The target, a GAF domain-containing protein from Thermoproteaceae, has the sequence: MSVYDKIGEFLLTLRFKYGVEEFSDASELASFLAQLSPGEDVVAILSPAGRPRPLLVSAYREGDVFALAVVDLDDVRSAELDVELDSLEDVTSKIGAEKFGDRGIAPFFFPIAKRGGQIYFAMGIKTVLDVVSGGVIDQLIETLEWEGDTYYQKITEGLGASGSS

The starting design is a 64-residue minibinder: MDDDAFRIFVIRFPDEETYDRLEDDVLEFLENPPPPDDEDVVFILRLFVNVPRFLRRRRRRRRR

Modelled complex:
Amino acid sequence: MSVYDKIGEFLLTLRFKYGVEEFSDASELASFLAQLSPGEDVVAILSPAGRPRPLLVSAYREGDVFALAVVDLDDVRSAELDVELDSLEDVTSKIGAEKFGDRGIAPFFFPIAKRGGQIYFAMGIKTVLDVVSGGVIDQLIETLEWEGDTYYQKITEGLGASGSS
Amino acid sequence: MDDDAFRIFVIRFPDEETYDRLEDDVLEFLENPPPPDDEDVVFILRLFVNVPRFLRRRRRRRRR
């Protein structure tokens, strides 16, 4: 039984408490997100074919804009970082926005654990959109897959410079 | 069926109270698991509740 299947079983036990929806592709999810009311959040677990671990998608509608994040739960990395575990995502997303904000994105590290001076984290990317297009989730996943090493390198460089000074 | 597609489970939070209830349900599940402890499930369910909180925090409280 996959990690996705175990999580799916848990979520389905909750379907009468919450509006648990099932979709079969990312375009259906994007259409659902486009219909969110202001102040609503969505969290989704995606199991693309051929991946051992799922992706997480989070969306929040604030007024007329959508905040969107994708986290690759299969891409766990580590680094020696002089950053508190509970501020890692805020600190790294700030650096990500500084380095990649011209592209409309902010990559980030989301903390898992700290062990022996190593911080373990998942790779993520967030953006703010006026319009949620049908292909946006696939585009973010693809971007994270192709650019993850670059995001890791640039963010750790930014943390090292900040932590050194 | 669904051979080349992926499966997607989605939860919608109409408000913070619904989110708090989901967080409580996740914590209860993680504290009382009938199967053996699975660190990947624990990690992913923690992200499932914490990533939405992170996404909402951006840039709102630094206007001083």

The binder lays a strand between two target strands, making backbone hydrogen bonds to Glu21 and Phe23 on one side and to the stretch from Asp41 to Ser47 on the other. Its first helix rests against target Phe10, Lys17 and Tyr18. Its second crosses a hydrophobic surface that includes target Ile7, Val43, Leu56, Leu73 and Phe110, and ends near acidic residues.

All structures here are modelled, and all effects on binding are predicted from them rather than measured. Each mutant is built on, and compared with, the best design so far, called the template.

The first mutant, Leu22Val with Arg56Asn, comes out behind in the prediction. Binder Arg56 forms a salt bridge with target Asp41 and lies against Tyr60, whereas asparagine offers only a hydrogen bond to Asp41. Position 22 loses its backbone hydrogen bond to target Tyr18, so either substitution could be responsible.

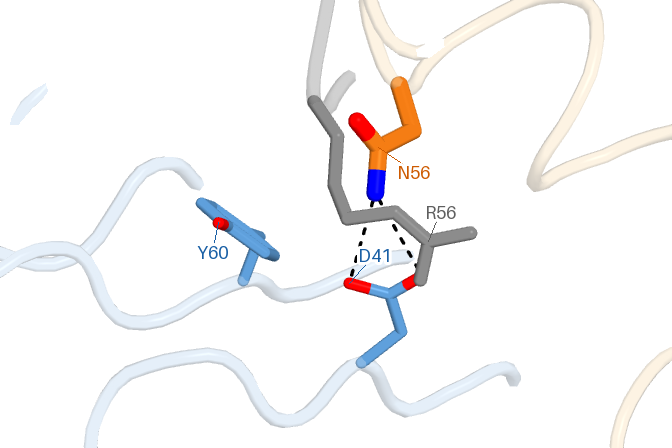
Arg56Asn beside target Asp41 and Tyr60, with the old side chain gray, the new one orange and target residues blue. Throughout, dashed lines are the polar contacts of just the one model drawn; the description keeps to bonds found in a majority of the models.

Computed binding also goes down with Asp3Tyr and Phe43Leu. The tyrosine gives a free loop position a contact with target Pro48. However, Phe43 spans target Leu73 and Ile112, and the smaller leucine reaches only Ile112, which may outweigh that addition.

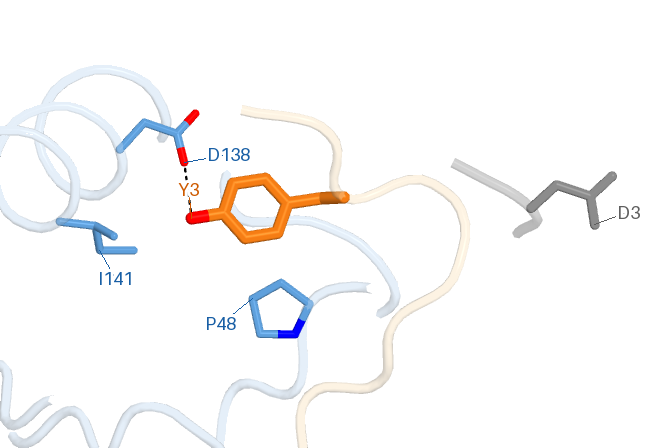
Asp3Tyr near target Pro48, Asp138 and Ile141, with the old binder laid onto the new pose.

Phe13Ile, Pro14Thr and Asn50Gln together give a predicted gain and become the template. Ile13 keeps the backbone bond to target Asp41 but loses Val43, Thr14 only grazes target Glu40, and Gln50 stays on target Phe110. These contacts do not explain the gain, though small adjustments elsewhere, such as binder Val41 meeting target Ile7, may contribute.

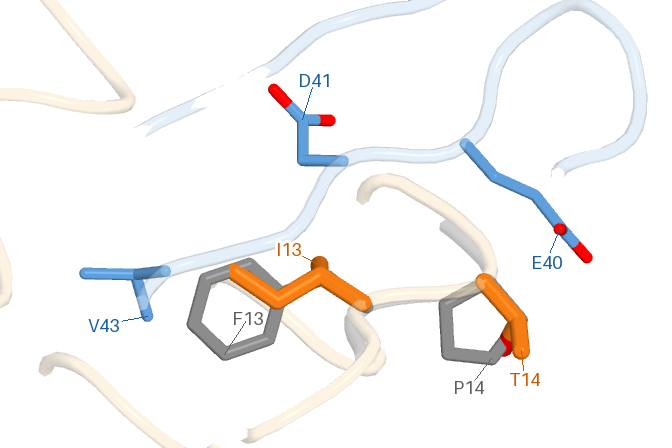
Phe13Ile and Pro14Thr with target Glu40, Asp41 and Val43.

Combining Ile8Val, Leu47Ala and Val51Leu leaves the prediction about level, and the template stands. Val8 stays paired with target Phe23 but gives up Tyr4 and Asp25, while the longer Leu51 adds target Val57 and Ser58. Ala47 still touches target Phe110. Gains and losses may cancel.

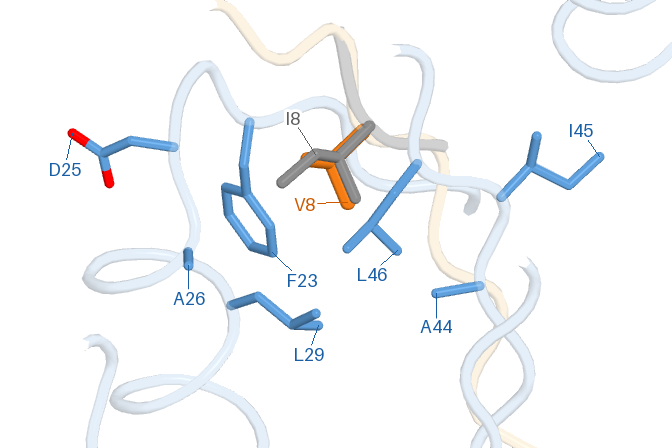
Ile8Val among target Phe23, Asp25, Leu29 and Leu46.

Pairing Ile8Val with Val26Ala brings a large predicted loss, and the binder cannot be placed reliably. Since Val8 is tolerated in the preceding mutant, suspicion falls on position 26, where alanine may be too short to cover target Phe10 as valine does.

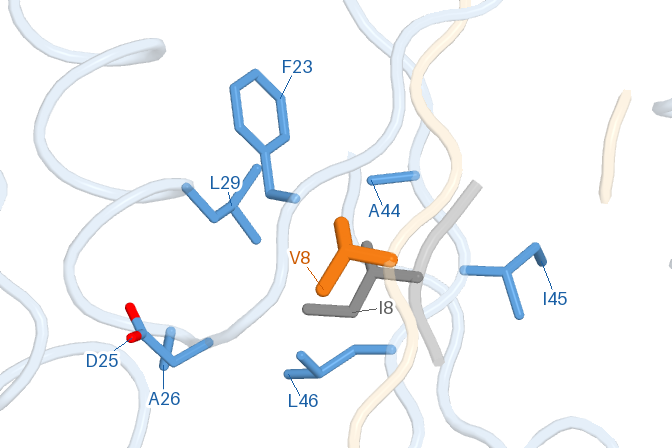
Ile8Val with target Phe23, Leu29, Ala44 and Leu46.

The mutant carrying Ile8Val, Ile44Val, Val51Leu and Phe54Met comes out ahead in the prediction and is the new template. Leu51 adds target Val57, Ser58 and Phe108; Val44 keeps its hydrophobic partners and adds target Arg53; flexible Met54 trades target Lys126 for Pro111. Val8 and Leu51 also occur in the level mutant, so the difference plausibly involves Val44, Met54 or the retention of Leu47.

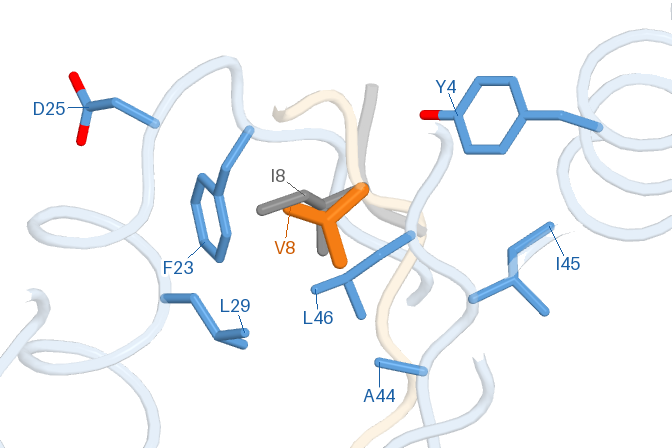
Ile8Val with target Tyr4, Phe23, Leu29 and Leu46.

With Arg21Gly and Pro52Leu, computed binding goes up, and both are carried forward. Gly21 keeps the backbone bond to target Tyr18 without the arginine's packing. Leu52 stays on target Val43 and leaves Asp41, which gains a hydrogen bond from binder Tyr19. Removing a proline from a helix may relieve strain, although neither substitution is tested alone.

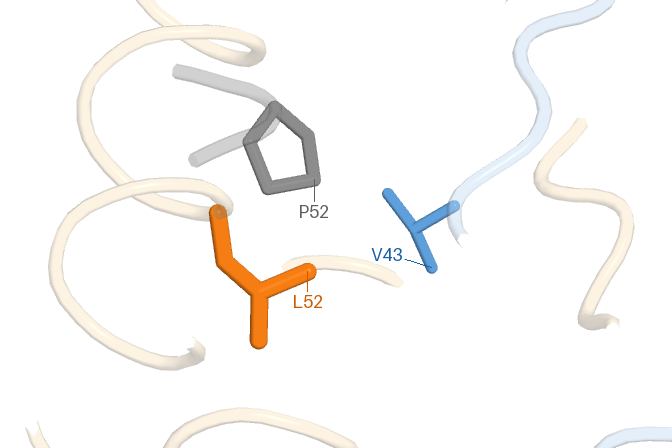
Pro52Leu beside target Val43, with the old binder laid onto the new pose.

Val8Ala with Asp25Glu falls far behind in the prediction, leaving no dependable model of the complex. In the template, Val8 lies against target Phe23 and Leu46, while binder Asp25 bonds to target Lys17 and Tyr18. Glutamate preserves the charge, so lost hydrophobic bulk at position 8 seems the likelier cause.

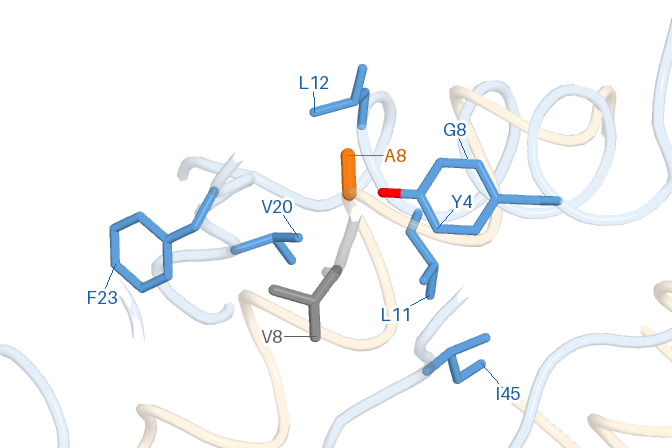
Val8Ala laid onto the template's pose, with target Tyr4, Leu11, Phe23 and Ile45.

Pro33Leu and Arg59Trp make little predicted difference and are not kept. Position 33 has no lasting contact with either side chain. Tryptophan rests against target Asp41, perhaps offsetting the loss of the arginine's salt bridge there and its hydrogen bond to target Gly39.

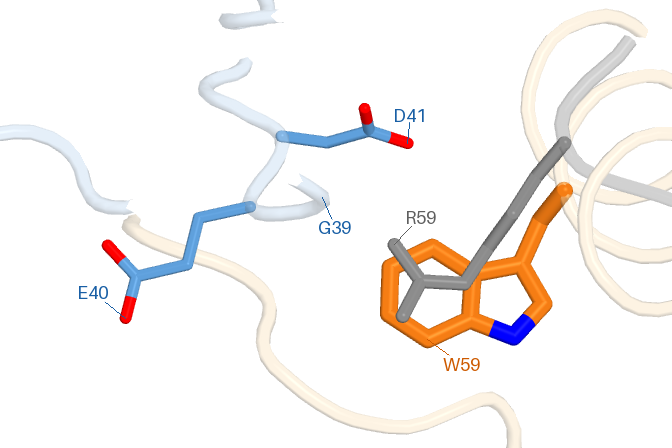
Arg59Trp beside target Gly39, Glu40 and Asp41.

Arg12Met and Leu52Gln send computed binding sharply down, with the binder's placement uncertain. Arg12 lies along target Phe32 and Leu36 and forms a salt bridge with Glu40, which methionine cannot do. Glutamine puts a polar group where Leu52 meets target Val43. Either mismatch could matter.

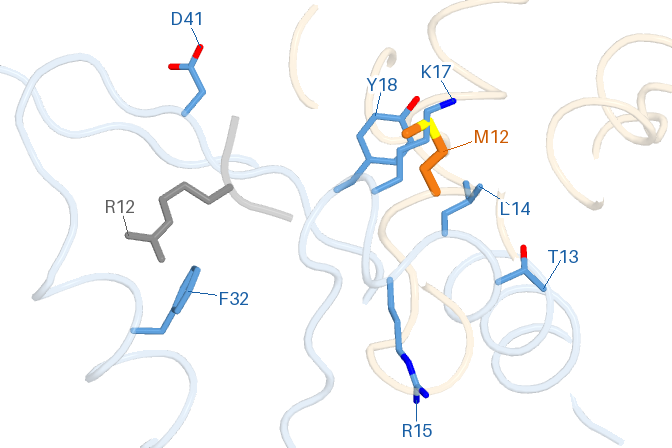
Arg12Met laid onto the template's pose, with target Lys17, Tyr18, Phe32 and Asp41.

Arg12Asn, Val44Ile, Gln50Met and Arg58Phe also produce a large predicted loss and no trustworthy pose. The replaced side chains supply salt bridges to target Glu40 and Glu89 and a hydrogen bond to the backbone of target Pro111. Isoleucine is tolerated at position 44 in earlier templates, which points toward these polar losses.

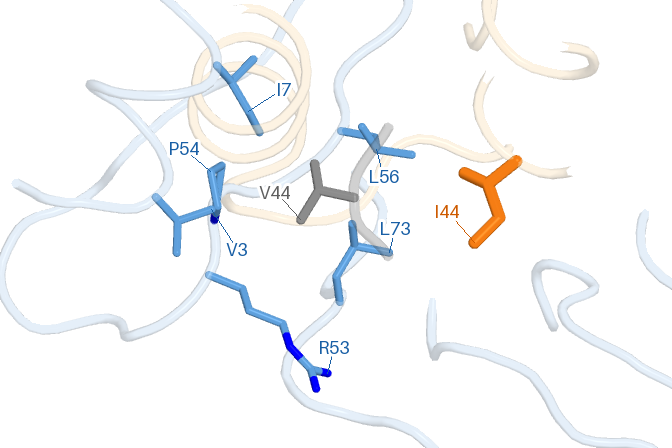
Val44Ile laid onto the template's pose, with target Ile7, Arg53 and Leu73.

After Phe6Pro and Leu47Ala, computed binding is essentially unchanged, and the template stays. Position 6 exchanges target Asp25, Ala26, Leu29 and Leu46 for Pro48, while position 47 keeps target Leu73 but loses Phe110 and Ile112. The contacts do not show why so much lost packing costs so little.

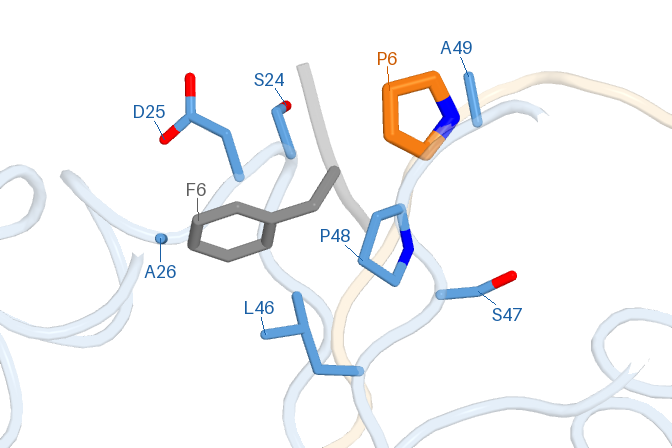
Phe6Pro near target Asp25, Ala26, Leu46 and Pro48.

Asp25Ala with Arg59Trp draws level in the prediction and is not adopted. Alanine keeps target Leu14 but loses the salt bridge to Lys17 and the hydrogen bond to Tyr18, and Trp59 again meets target Asp41. As Trp59 also appears in an earlier level mutant, the polar bonds of binder Asp25 look dispensable, perhaps because water competes for them.

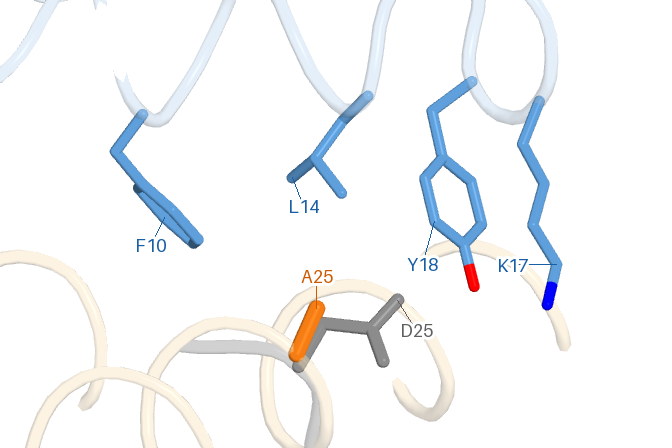
Asp25Ala facing target Phe10, Leu14, Lys17 and Tyr18.

Gly21Phe, Asp40Glu, Val41Gln and Leu51Met yield no clear predicted gain or loss, so the template is retained. Phe21 adds packing against target Tyr18, Met51 adds target Val43, Val57 and Val71, and binder Glu40 preserves the salt bridge to target Arg53. Polar Gln41 loses target Val3 and Ile7, possibly cancelling any benefit.

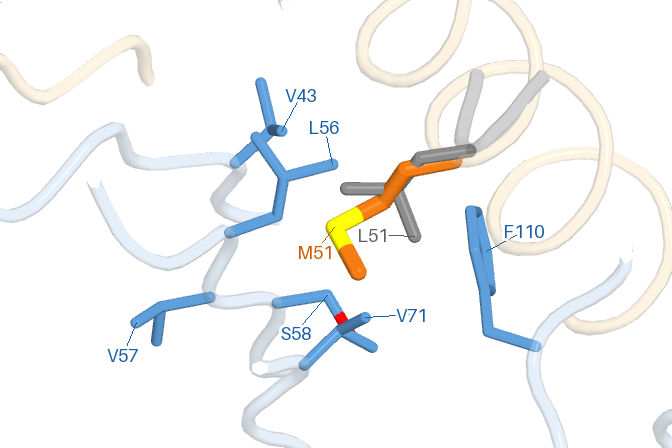
Leu51Met among target Val43, Leu56, Val71 and Phe110.

For Arg7Met, Ile11Thr, Asp25His and Val44Met, the predicted loss is large and no convincing bound arrangement emerges. Methionine cannot reproduce the salt bridges of Arg7 to target Asp5 and Glu22, and threonine offers target Val20 less hydrophobic surface. Met44 might also crowd target Ile7 and Leu73. These effects cannot be separated.

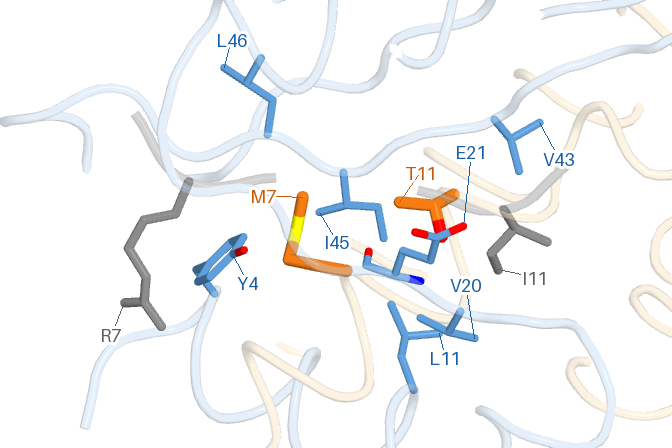
Arg7Met and Ile11Thr laid onto the template's pose, with target Tyr4, Val20, Val43 and Ile45.

Phe9Tyr, Leu22Met, Asp25Gly and Leu45Val come out far behind in the prediction. Tyr9 gains a hydrogen bond to target Glu22 but loses Tyr4 and Val20. Met22 loses the backbone bond to target Tyr18, Val45 shifts from target Ile7 to Phe10, and Gly25 disengages. Poorer packing and a helix loosened by glycine are both plausible causes.

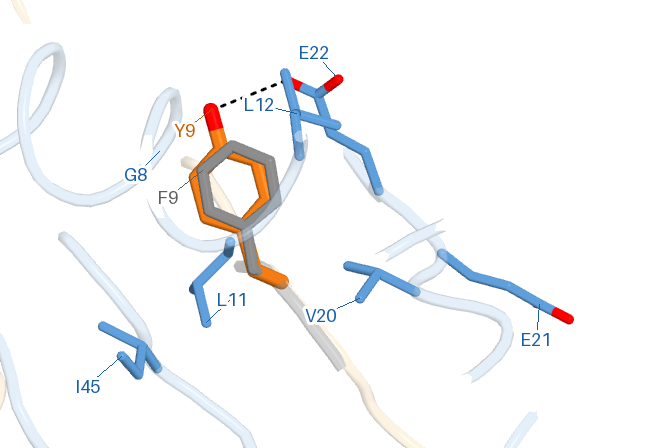
Phe9Tyr among target Leu11, Leu12, Val20 and Glu22.

The best design carries Ile8Val, Phe13Ile, Pro14Thr, Arg21Gly, Ile44Val, Asn50Gln, Val51Leu, Pro52Leu and Phe54Met. Its interface is modelled with confidence, and it comes out far ahead of the start in predicted binding: MDDDAFRVFVIRITDEETYDGLEDDVLEFLENPPPPDDEDVVFVLRLFVQLLRMLRRRRRRRRR

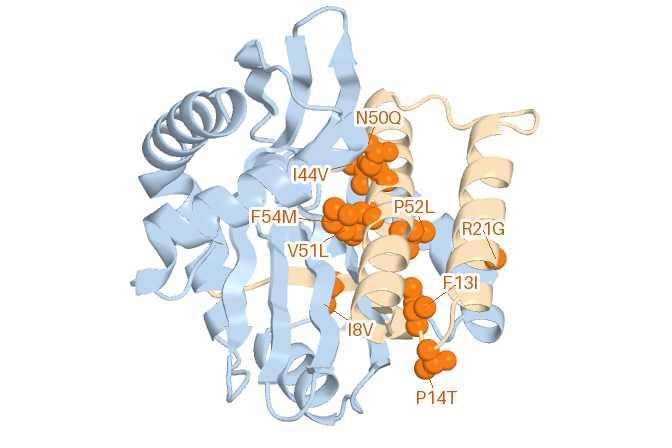
The whole final complex, with the target pale blue, the binder pale orange and side chains that differ from the start as orange spheres.

Against this target, the predictions favor a binder strand paired on both edges, with valine or isoleucine at position 8 against target Phe23 and Leu46, followed by hydrophobic Phe9, Val10 and Ile11. Binder Arg7 and Arg12 complement nearby acidic residues, and every mutant replacing either falls far behind, though always alongside other substitutions. On the helices, the favored pattern is nonpolar: binder Val26 on target Phe10, Val44 by target Ile7 and Leu73, and Leu51, Leu52 and Met54 over the target surface formed by Val43, Leu56 and Phe110.

Binder positions 6, 21, 33, 47 and 59 appear more permissive, and position 25 accepts alanine. With the caution that the evidence comes from combined substitutions, the predictions argue against shrinking positions 8 or 26 to alanine, placing polar groups at 9, 11 or 52, and removing the strand's positive charges.